# A nanobody against a GreA/GreB family factor

The target was a GreA/GreB family transcription elongation factor from Prosthecobacter, possibly a single domain of it.

Target sequence: MSKIHYYDRIRLRPLHTTESSEEDDLCIQIVYPQEADAVAGRISSEAPVGQAALHRKEGETITFNAQGQRMRMRIISIEKHGVTA

Starting nanobody: QVQLQESGGGLVQAGGSLRLSCAASERPLIYYPIGWFRQGPGKEREFAAAIFWLVDKIYYADSVKGRFTISRDNDKNTVYLQMNSLKPDDTAVYYCAAGRRFRIGSSNLLEQFDYWGQGTQVTVSS

Predicted structure:
């Protein structure tokens, strides 16, 4: 069962219309807060999108609030980079 | 597809202010990084300001920090660049840009933005 973990790279699709396509996709890597670099796509687990995505699986829809707006995104794919326990 | 339309450019005296607008009609801008870039006469396009709303981060180039402010109005699906204390060196075509895919690990800020407006001219006279 593949769940999003730290250092995983994930592709997210905004669900702002029924006509959303892969051209709308965002790609991010979830990291610990002290490692965050938004320009390089390294997103803090404490950011709204990071909190919502952590531990979710491919195909799930995540919903979160950012800057007073409700945002909905589908997890399209997970590329595992995790630190092995 | 995101279509961006800049407005608010013009001629202004040094020390003056202008507010640039970047509007989109088909996609909520809140999902995407939004940046302002500029290209002065005989220069390469350079970063000015960017807002990454998904993660609540705003970035400014050192040359504009403290003078420029990026903001947005979600009801109007519009991002603004308030430019204060303008200098002749700020003369440029200003472009609004939207990123739809992060290029993870890339330090090249231009590579993070996929869609560009047509640009609006800002001219600062002495």

The site on the target combined nonpolar strand residues (Pro14, Leu26, Ile28, Phe64, Met71, Met73) with a helical patch at Ala38 to Ala40, an acidic pair at Glu23 and Asp24, and a loop carrying Gln67.

All structures and binding outcomes here were predicted computationally, not measured. Each variant was made from the baseline, the best design up to that point, and compared with it. Numbering is sequential along each chain and follows no antibody scheme, and residues are the binder's unless assigned to the target.

## The strand surface and the target's Gln67 loop

Y31L+F102W changed Tyr31 in CDR1, which lay against target Pro14, His16, Met71 and Met73, and Phe102 in CDR3, which rested on target Gly41. The variant was predicted to bind about as tightly as the baseline and was not kept. Leu31 lost both methionines and picked up target Asp24, while Trp102 added target Leu26, Ile28 and a hydrogen bond to the backbone of target Ala38. A gain in one loop may have offset a loss in the other.

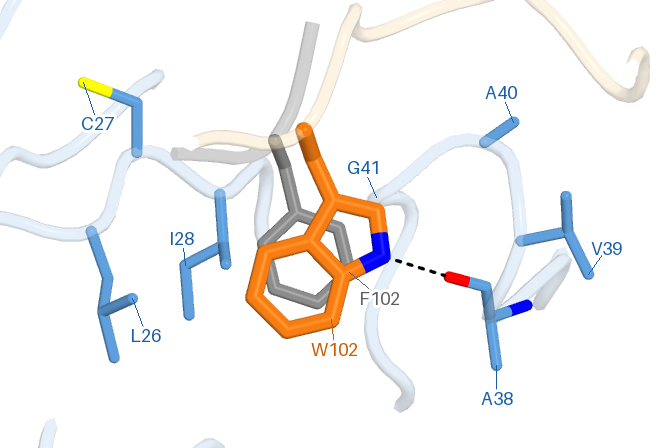
F102W is shown with the old side chain in gray, the new one in orange, and target residues including Leu26, Ile28, Ala38 and Gly41 in blue. These views use one predicted model apiece and draw its polar contacts as dashes; the text counts only contacts that most of the models share.

Y32V+I104P replaced Tyr32, which leaned on target Leu26, and Ile104, which covered target Arg9, Ile28 and Gln29. The computed outcome was a loss of binding. Val32 made no lasting contact and Pro104 only grazed the surface, so reduced packing at either position could have been responsible.

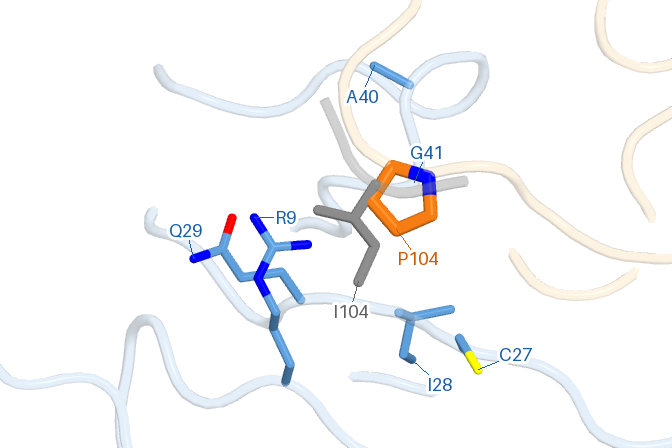
I104P is shown beside target Arg9, Cys27, Ile28 and Gln29.

W53P exchanged a CDR2 tryptophan that sat against target Gln67. By the model's reckoning this was a stronger binder, and it became the baseline. Pro53 touched the same glutamine, so the contacts did not explain the gain. Proline restricts the backbone and may have steadied the loop in a useful shape.

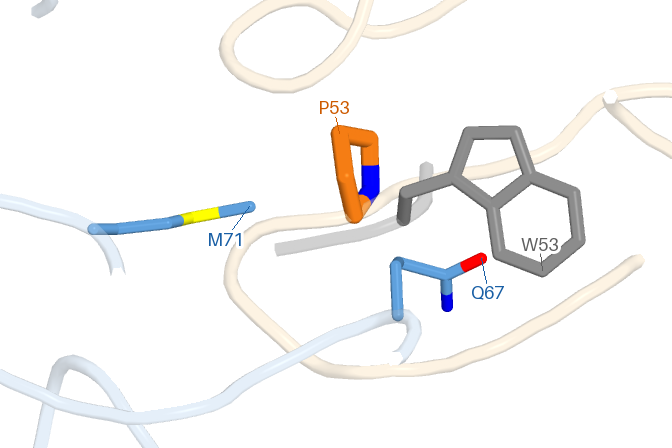
W53P is shown with target Gln67 and Met71.

G105A added a methyl group to a CDR3 glycine whose backbone hydrogen-bonded to that of target Ala40. Carrying it, the nanobody was expected to be a weaker binder. Ala105 lost the bond and found no stable contact in its place, suggesting that this close approach needed glycine's small size or backbone freedom.

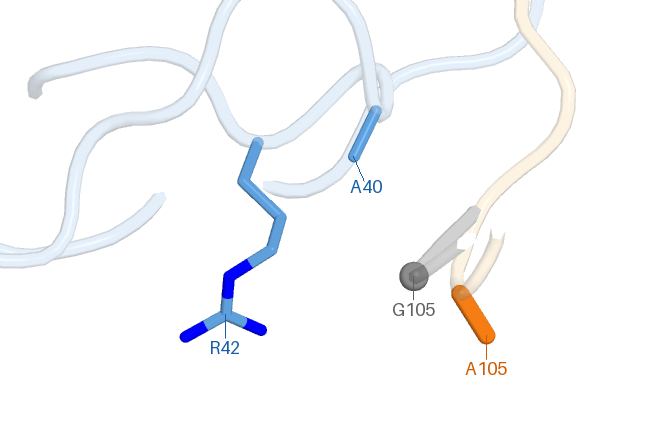
G105A is shown near target Ala40 and Arg42.

D56S+L109M altered Asp56 in CDR2, hydrogen-bonded to target Gln67, and Leu109 in CDR3, in contact with target Val39. The predicted verdict was neutral, and the baseline stayed. Met109 kept the valine contact, whereas Ser56 merely brushed the glutamine. Apparently the hydrogen bond was dispensable here, or methionine compensated for it.

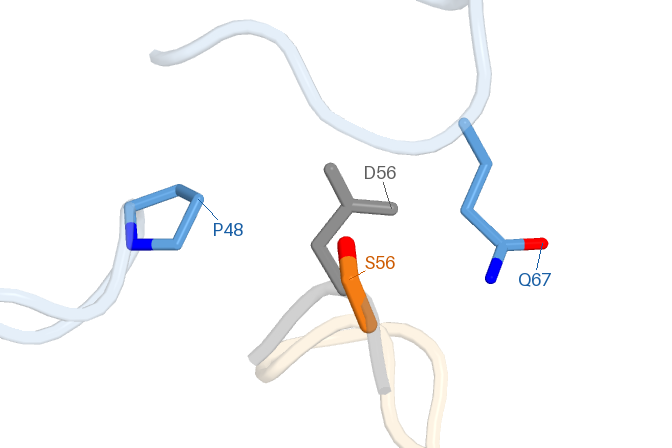
D56S is shown with target Pro48 and Gln67.

P33K+D56S+I104M changed Pro33, at the edge of target Leu26, along with Asp56 on target Gln67 and Ile104 on target Arg9, Ile28 and Gln29. The modelled interface bound worse. Lys33 found no steady partner, Ser56 again lost the hydrogen bond, and Met104 kept only target Arg9. Tyr32 and Arg100 also lost contacts, hinting at a wider disturbance that could not be assigned to one mutation.

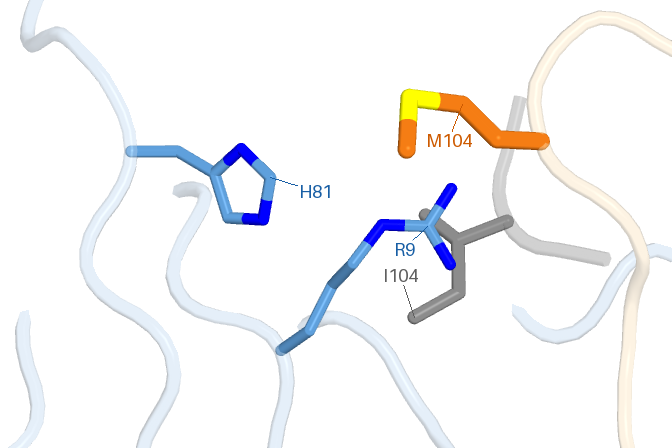
I104M is shown near target Arg9 and His81, with the old binder superimposed on the new pose.

## Around the target's Leu26 and helical patch

Y31W+F52Q+R100M involved all three loops. Tyr31 lay on its patch around target Pro14, Phe52 covered target Ala38 and Val39, and Arg100 touched target Glu23 and bonded to its backbone. The prediction was that this variant might well bind less tightly. Trp31 added target Leu26, but Gln52 traded the valine for a hydrogen bond to the backbone of target Ala38, and Met100 made only glancing contacts. The losses at 52 and 100 may have outweighed any benefit of the larger ring.

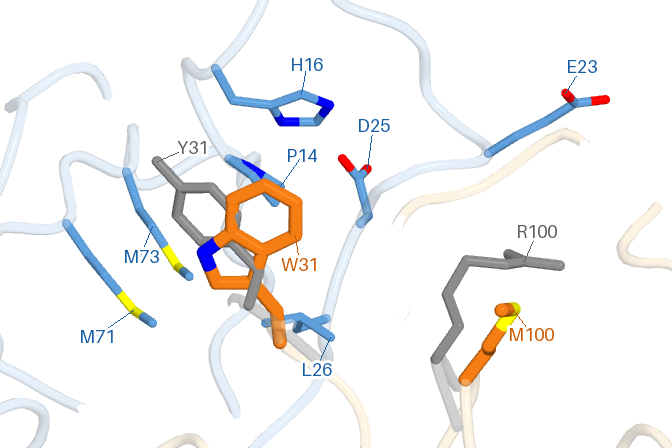
Y31W+R100M is shown among target Pro14, His16, Glu23, Leu26, Met71 and Met73.

Y32W+G99A+L109W enlarged Tyr32 on target Leu26, Leu109 on target Val39, and Gly99, a CDR3 residue with no regular target contact. The outcome was a predicted gain in binding, and all three mutations were carried forward. Trp32 spanned target Asp24 and Leu26, Trp109 stayed on the valine, and Ala99 remained out of contact. Elsewhere Asp56 gained target Ala66, while Ile30 left target Gln69 and Met71. Broader aromatic surfaces or a firmer CDR3 could have helped, but the effects were not separated.

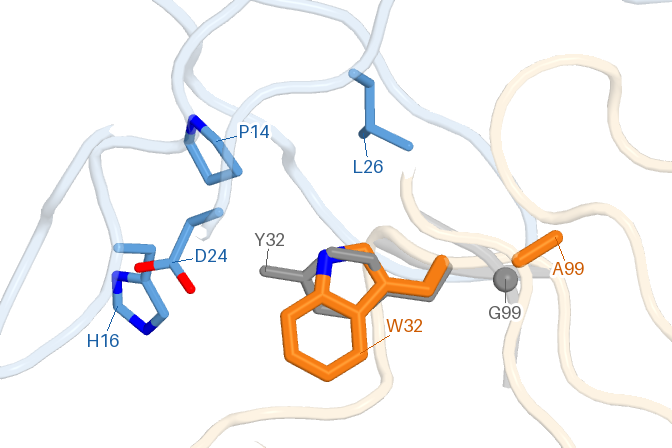
Y32W+G99A is shown with target Pro14, His16, Asp24 and Leu26.

R27D+F52L+L54V reversed the charge of Arg27 in CDR1, which paired with target Asp24 and bonded to the backbone of target Glu19. It also shrank Phe52, on target Ala38 and Val39, and Leu54, on target Val49, Phe64 and Met73. The model judged it a far weaker binder. Asp27 lost both partners, Leu52 kept only the alanine, and Val54 still found nonpolar neighbours but lost a backbone hydrogen bond to target Val49. Placing a carboxylate near the target's acidic pair plausibly contributed.

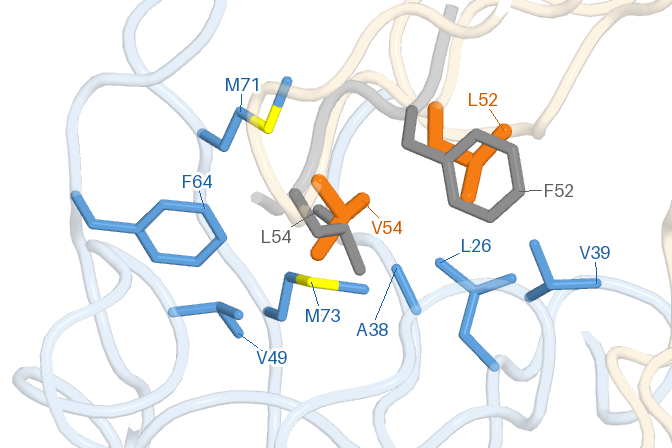
L54V+F52L is shown against target Leu26, Ala38, Val39, Val49 and Phe64.

## CDR2 beside the target's Gln67

K57Y replaced a lysine that scarcely reached target Gln67. With this mutation, the nanobody was predicted to be a weaker binder. Tyr57 was just as peripheral, while Phe102 shifted from target Val39 to target Leu26 and Cys27, and Tyr59 gained target Ala38. These contacts offered no clear reason for the decline.

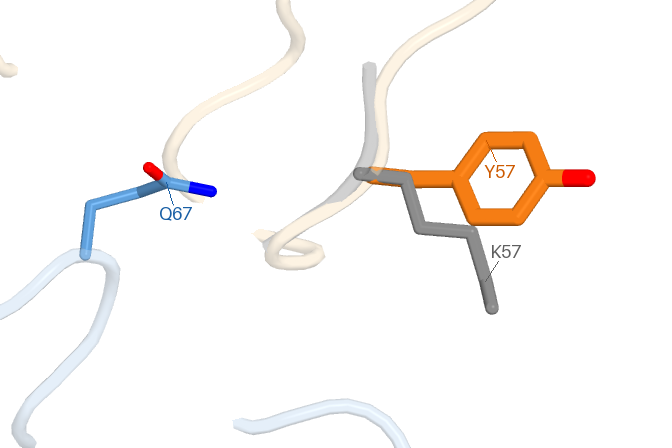
K57Y is shown next to target Gln67.

W32G+I51L+D56E removed the ring lying on target Asp24 and Leu26, changed Ile51 at the fringe of target Gln67, and lengthened Asp56, which bonded to that glutamine's side chain and backbone. The computed verdict was unfavorable. Gly32 barely reached the target, Leu51 stayed marginal, and Glu56 kept its packing and the bond to the backbone but lost the one to the side chain. Leu54 also lost its backbone bond to target Val49. Both the missing ring and a looser CDR2 fit were plausible causes.

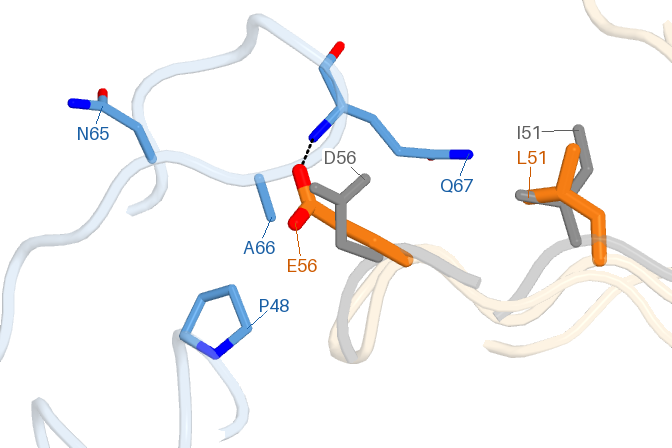
D56E+I51L is shown with target Pro48, Asn65, Ala66 and Gln67.

## CDR1 on the target's Pro14 and methionines

Y31R changed only Tyr31, which in this baseline touched target Pro14, His16, Met71 and Met73 and also bonded to the backbone of target Arg72. The modelled interface bound far worse. Arg31 kept the proline and histidine but lost both methionines and the hydrogen bond. A flexible, charged side chain was probably a poor substitute for a ring on this largely nonpolar patch.

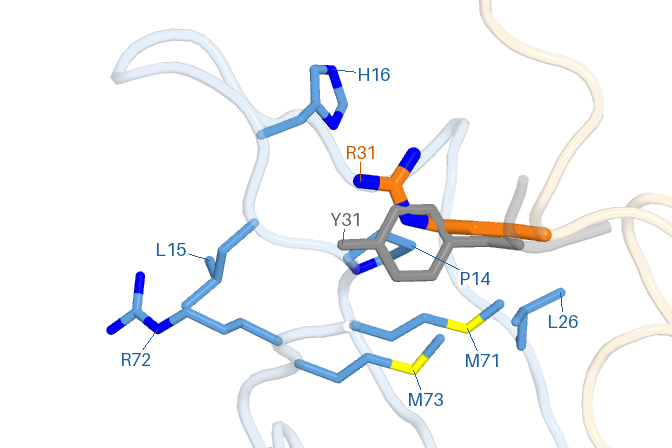
Y31R is shown among target Pro14, His16, Met71, Arg72 and Met73.

Y31F+F102L+R103G took the hydroxyl from that same tyrosine, shrank Phe102 on target Ile28, Val39 and Gly41, and removed an arginine that skimmed target Ala40. Taken together, the mutations were predicted to loosen binding. Phe31 preserved the packing but not the hydrogen bond, Leu102 retained only target Gly41, and Gly103 touched the target only lightly. Either the lost bond or the thinner CDR3 packing could have accounted for the result.

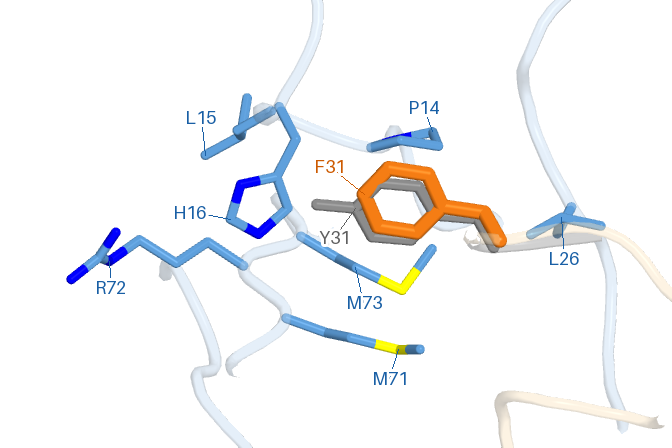
Y31F is shown with target Pro14, His16, Met71, Arg72 and Met73.

Y31T+I104Y shortened Tyr31 on the same patch and enlarged Ile104 on target Arg9, Ile28 and Gln29. The outcome was a large predicted loss of binding. Thr31 reached only target Pro14 and Met73, whereas Tyr104 added target Cys27 and a hydrogen bond to the backbone of target Ile28. Trp32 left target Leu26, and Leu54 lost its backbone bond. Losing the ring at 31 probably mattered, although Tyr104 may also have fitted badly despite its added contacts.

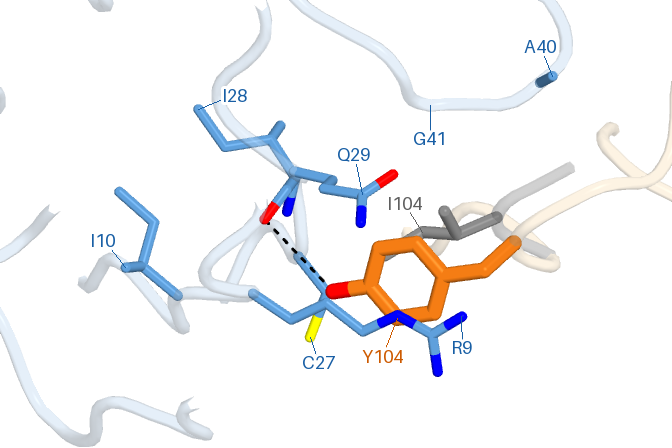
I104Y is shown beside target Arg9, Cys27, Ile28 and Gln29.

## CDR2 and CDR3 across the nonpolar surface

L54H+N108V changed Leu54, which lay on target Val49, Phe64 and Met73, and Asn108, which grazed target Val39. By the model's reckoning it was as good a binder as the baseline, which was retained. His54 held on to target Val49, backbone bond included, and exchanged its other partners for target Leu26 and Ile43. Val108 made no persistent contact. The backbone bond at 54 may therefore have mattered more than the exact side chain.

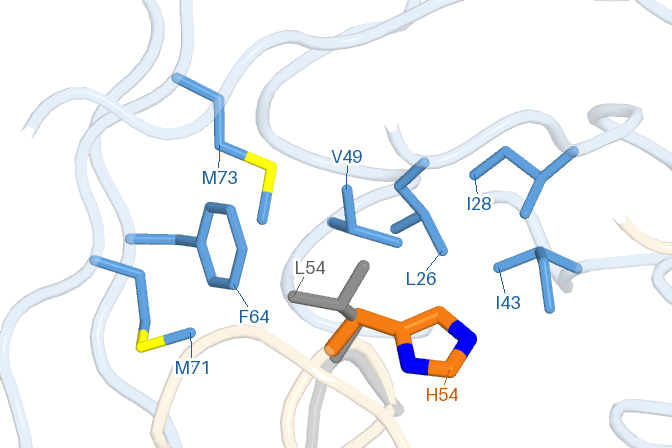
L54H is shown among target Leu26, Ile43, Val49, Phe64 and Met73.

I104W put a bulky ring in place of the isoleucine on target Arg9, Ile28 and Gln29. Carrying it, the nanobody was expected to bind more weakly. Trp104 kept those partners and added target Cys27 and Gly41, but Gly105 lost its backbone bond to target Ala40 and Leu54 left target Met73. The extra bulk probably displaced the neighbouring backbone, costing the same bond as G105A.

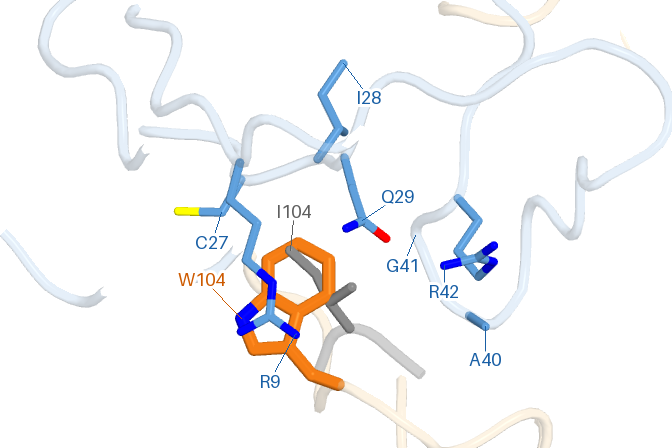
I104W is shown with target Arg9, Cys27, Ile28, Gln29, Ala40 and Gly41.

A99L+S106N altered two CDR3 residues: Ala99 had no steady target contact, and Ser106 lightly touched target Val39 and Ala40. The predicted verdict was strongly favorable, and this became the baseline. Leu99 only just reached target Val39, and Asn106 remained peripheral. Elsewhere Phe102 gained target Leu26 and Tyr59 gained target Ala38, while Arg100 lost its packing against target Glu23. The mutated residues' own contacts did not explain so large a gain, but one or both may have supported the shape of CDR3.

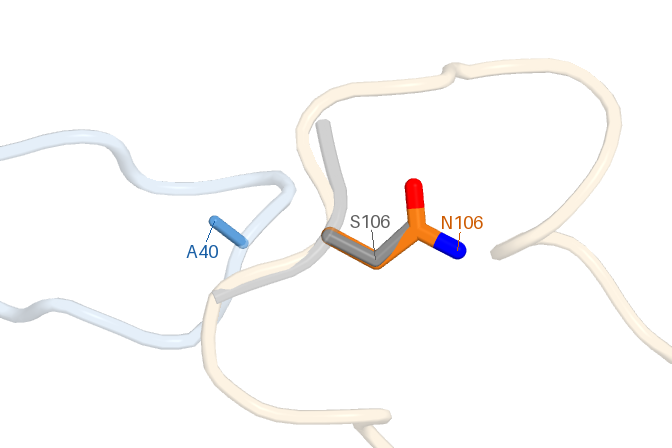
S106N is shown next to target Ala40.

R27Y+V55Y replaced Arg27, by now salt-bridged to target Glu23 and Asp24, and Val55, which nestled against target Ile43 and Ala47. The computed interface bound worse. Tyr27 made no lasting contact, Tyr55 traded target Ala47 for packing and a hydrogen bond at target Ala38, and Phe102 left target Leu26. As with R27D, lost charge pairing was a likely contributor, though neither variant isolated it.

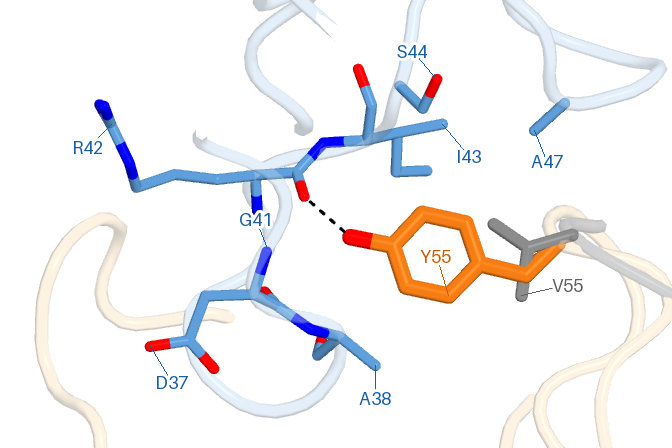
V55Y is shown among target Ala38, Ile43 and Ala47.

## The whole interface

The best design was the A99L+S106N variant, which differed from the start by Y32W+W53P+G99L+S106N+L109W. It was predicted to bind far better than the starting nanobody, and its interface was modelled with confidence.

Final sequence: QVQLQESGGGLVQAGGSLRLSCAASERPLIYWPIGWFRQGPGKEREFAAAIFPLVDKIYYADSVKGRFTISRDNDKNTVYLQMNSLKPDDTAVYYCAALRRFRIGNSNWLEQFDYWGQGTQVTVSS

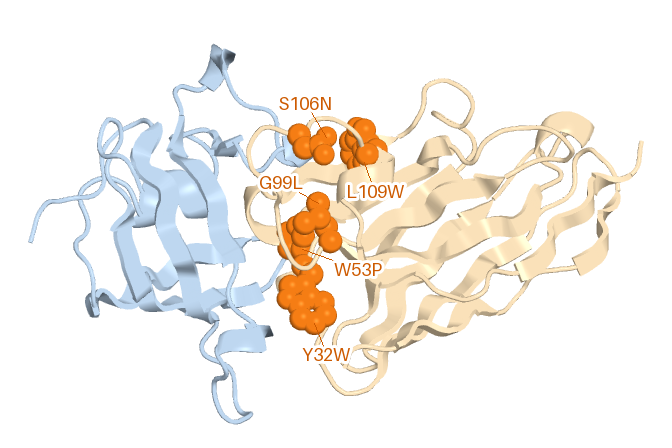
The final complex is shown with the target in pale blue, the binder in pale orange, and the side chains that differ from the start as orange spheres.

In CDR1, the predictions favored arginine at 27 facing the target's acidic pair, an aromatic ring at 32 on target Leu26, and tyrosine at 31 covering target Pro14, Met71 and Met73 while bonding to the backbone of target Arg72. Leucine at 31 broke even in the company of F102W, but every other variant at that position fared worse.

In CDR2, they favored proline at 53 and a preserved backbone bond from 54 to target Val49, with Phe52 and Val55 supplying nonpolar packing. Asp56 bonded to target Gln67, though serine was tolerated in one pairing. In CDR3, they favored an aromatic residue at 102, isoleucine at 104, glycine at 105 and a sizeable nonpolar residue at 109 on target Val39. Leu99 and Asn106 were favored as a pair despite hardly touching the target, so positions that may shape a loop deserve attention too.

The clearest things to avoid, each predicted to weaken binding on its own, were arginine at 31, tyrosine at 57, tryptophan at 104 and alanine at 105. Combined mutations also argued against removing the positive charge at 27 or the rings at 32 and 52. Overall, the predictions favored nonpolar coverage that left the backbone hydrogen bonds and charge pairing intact.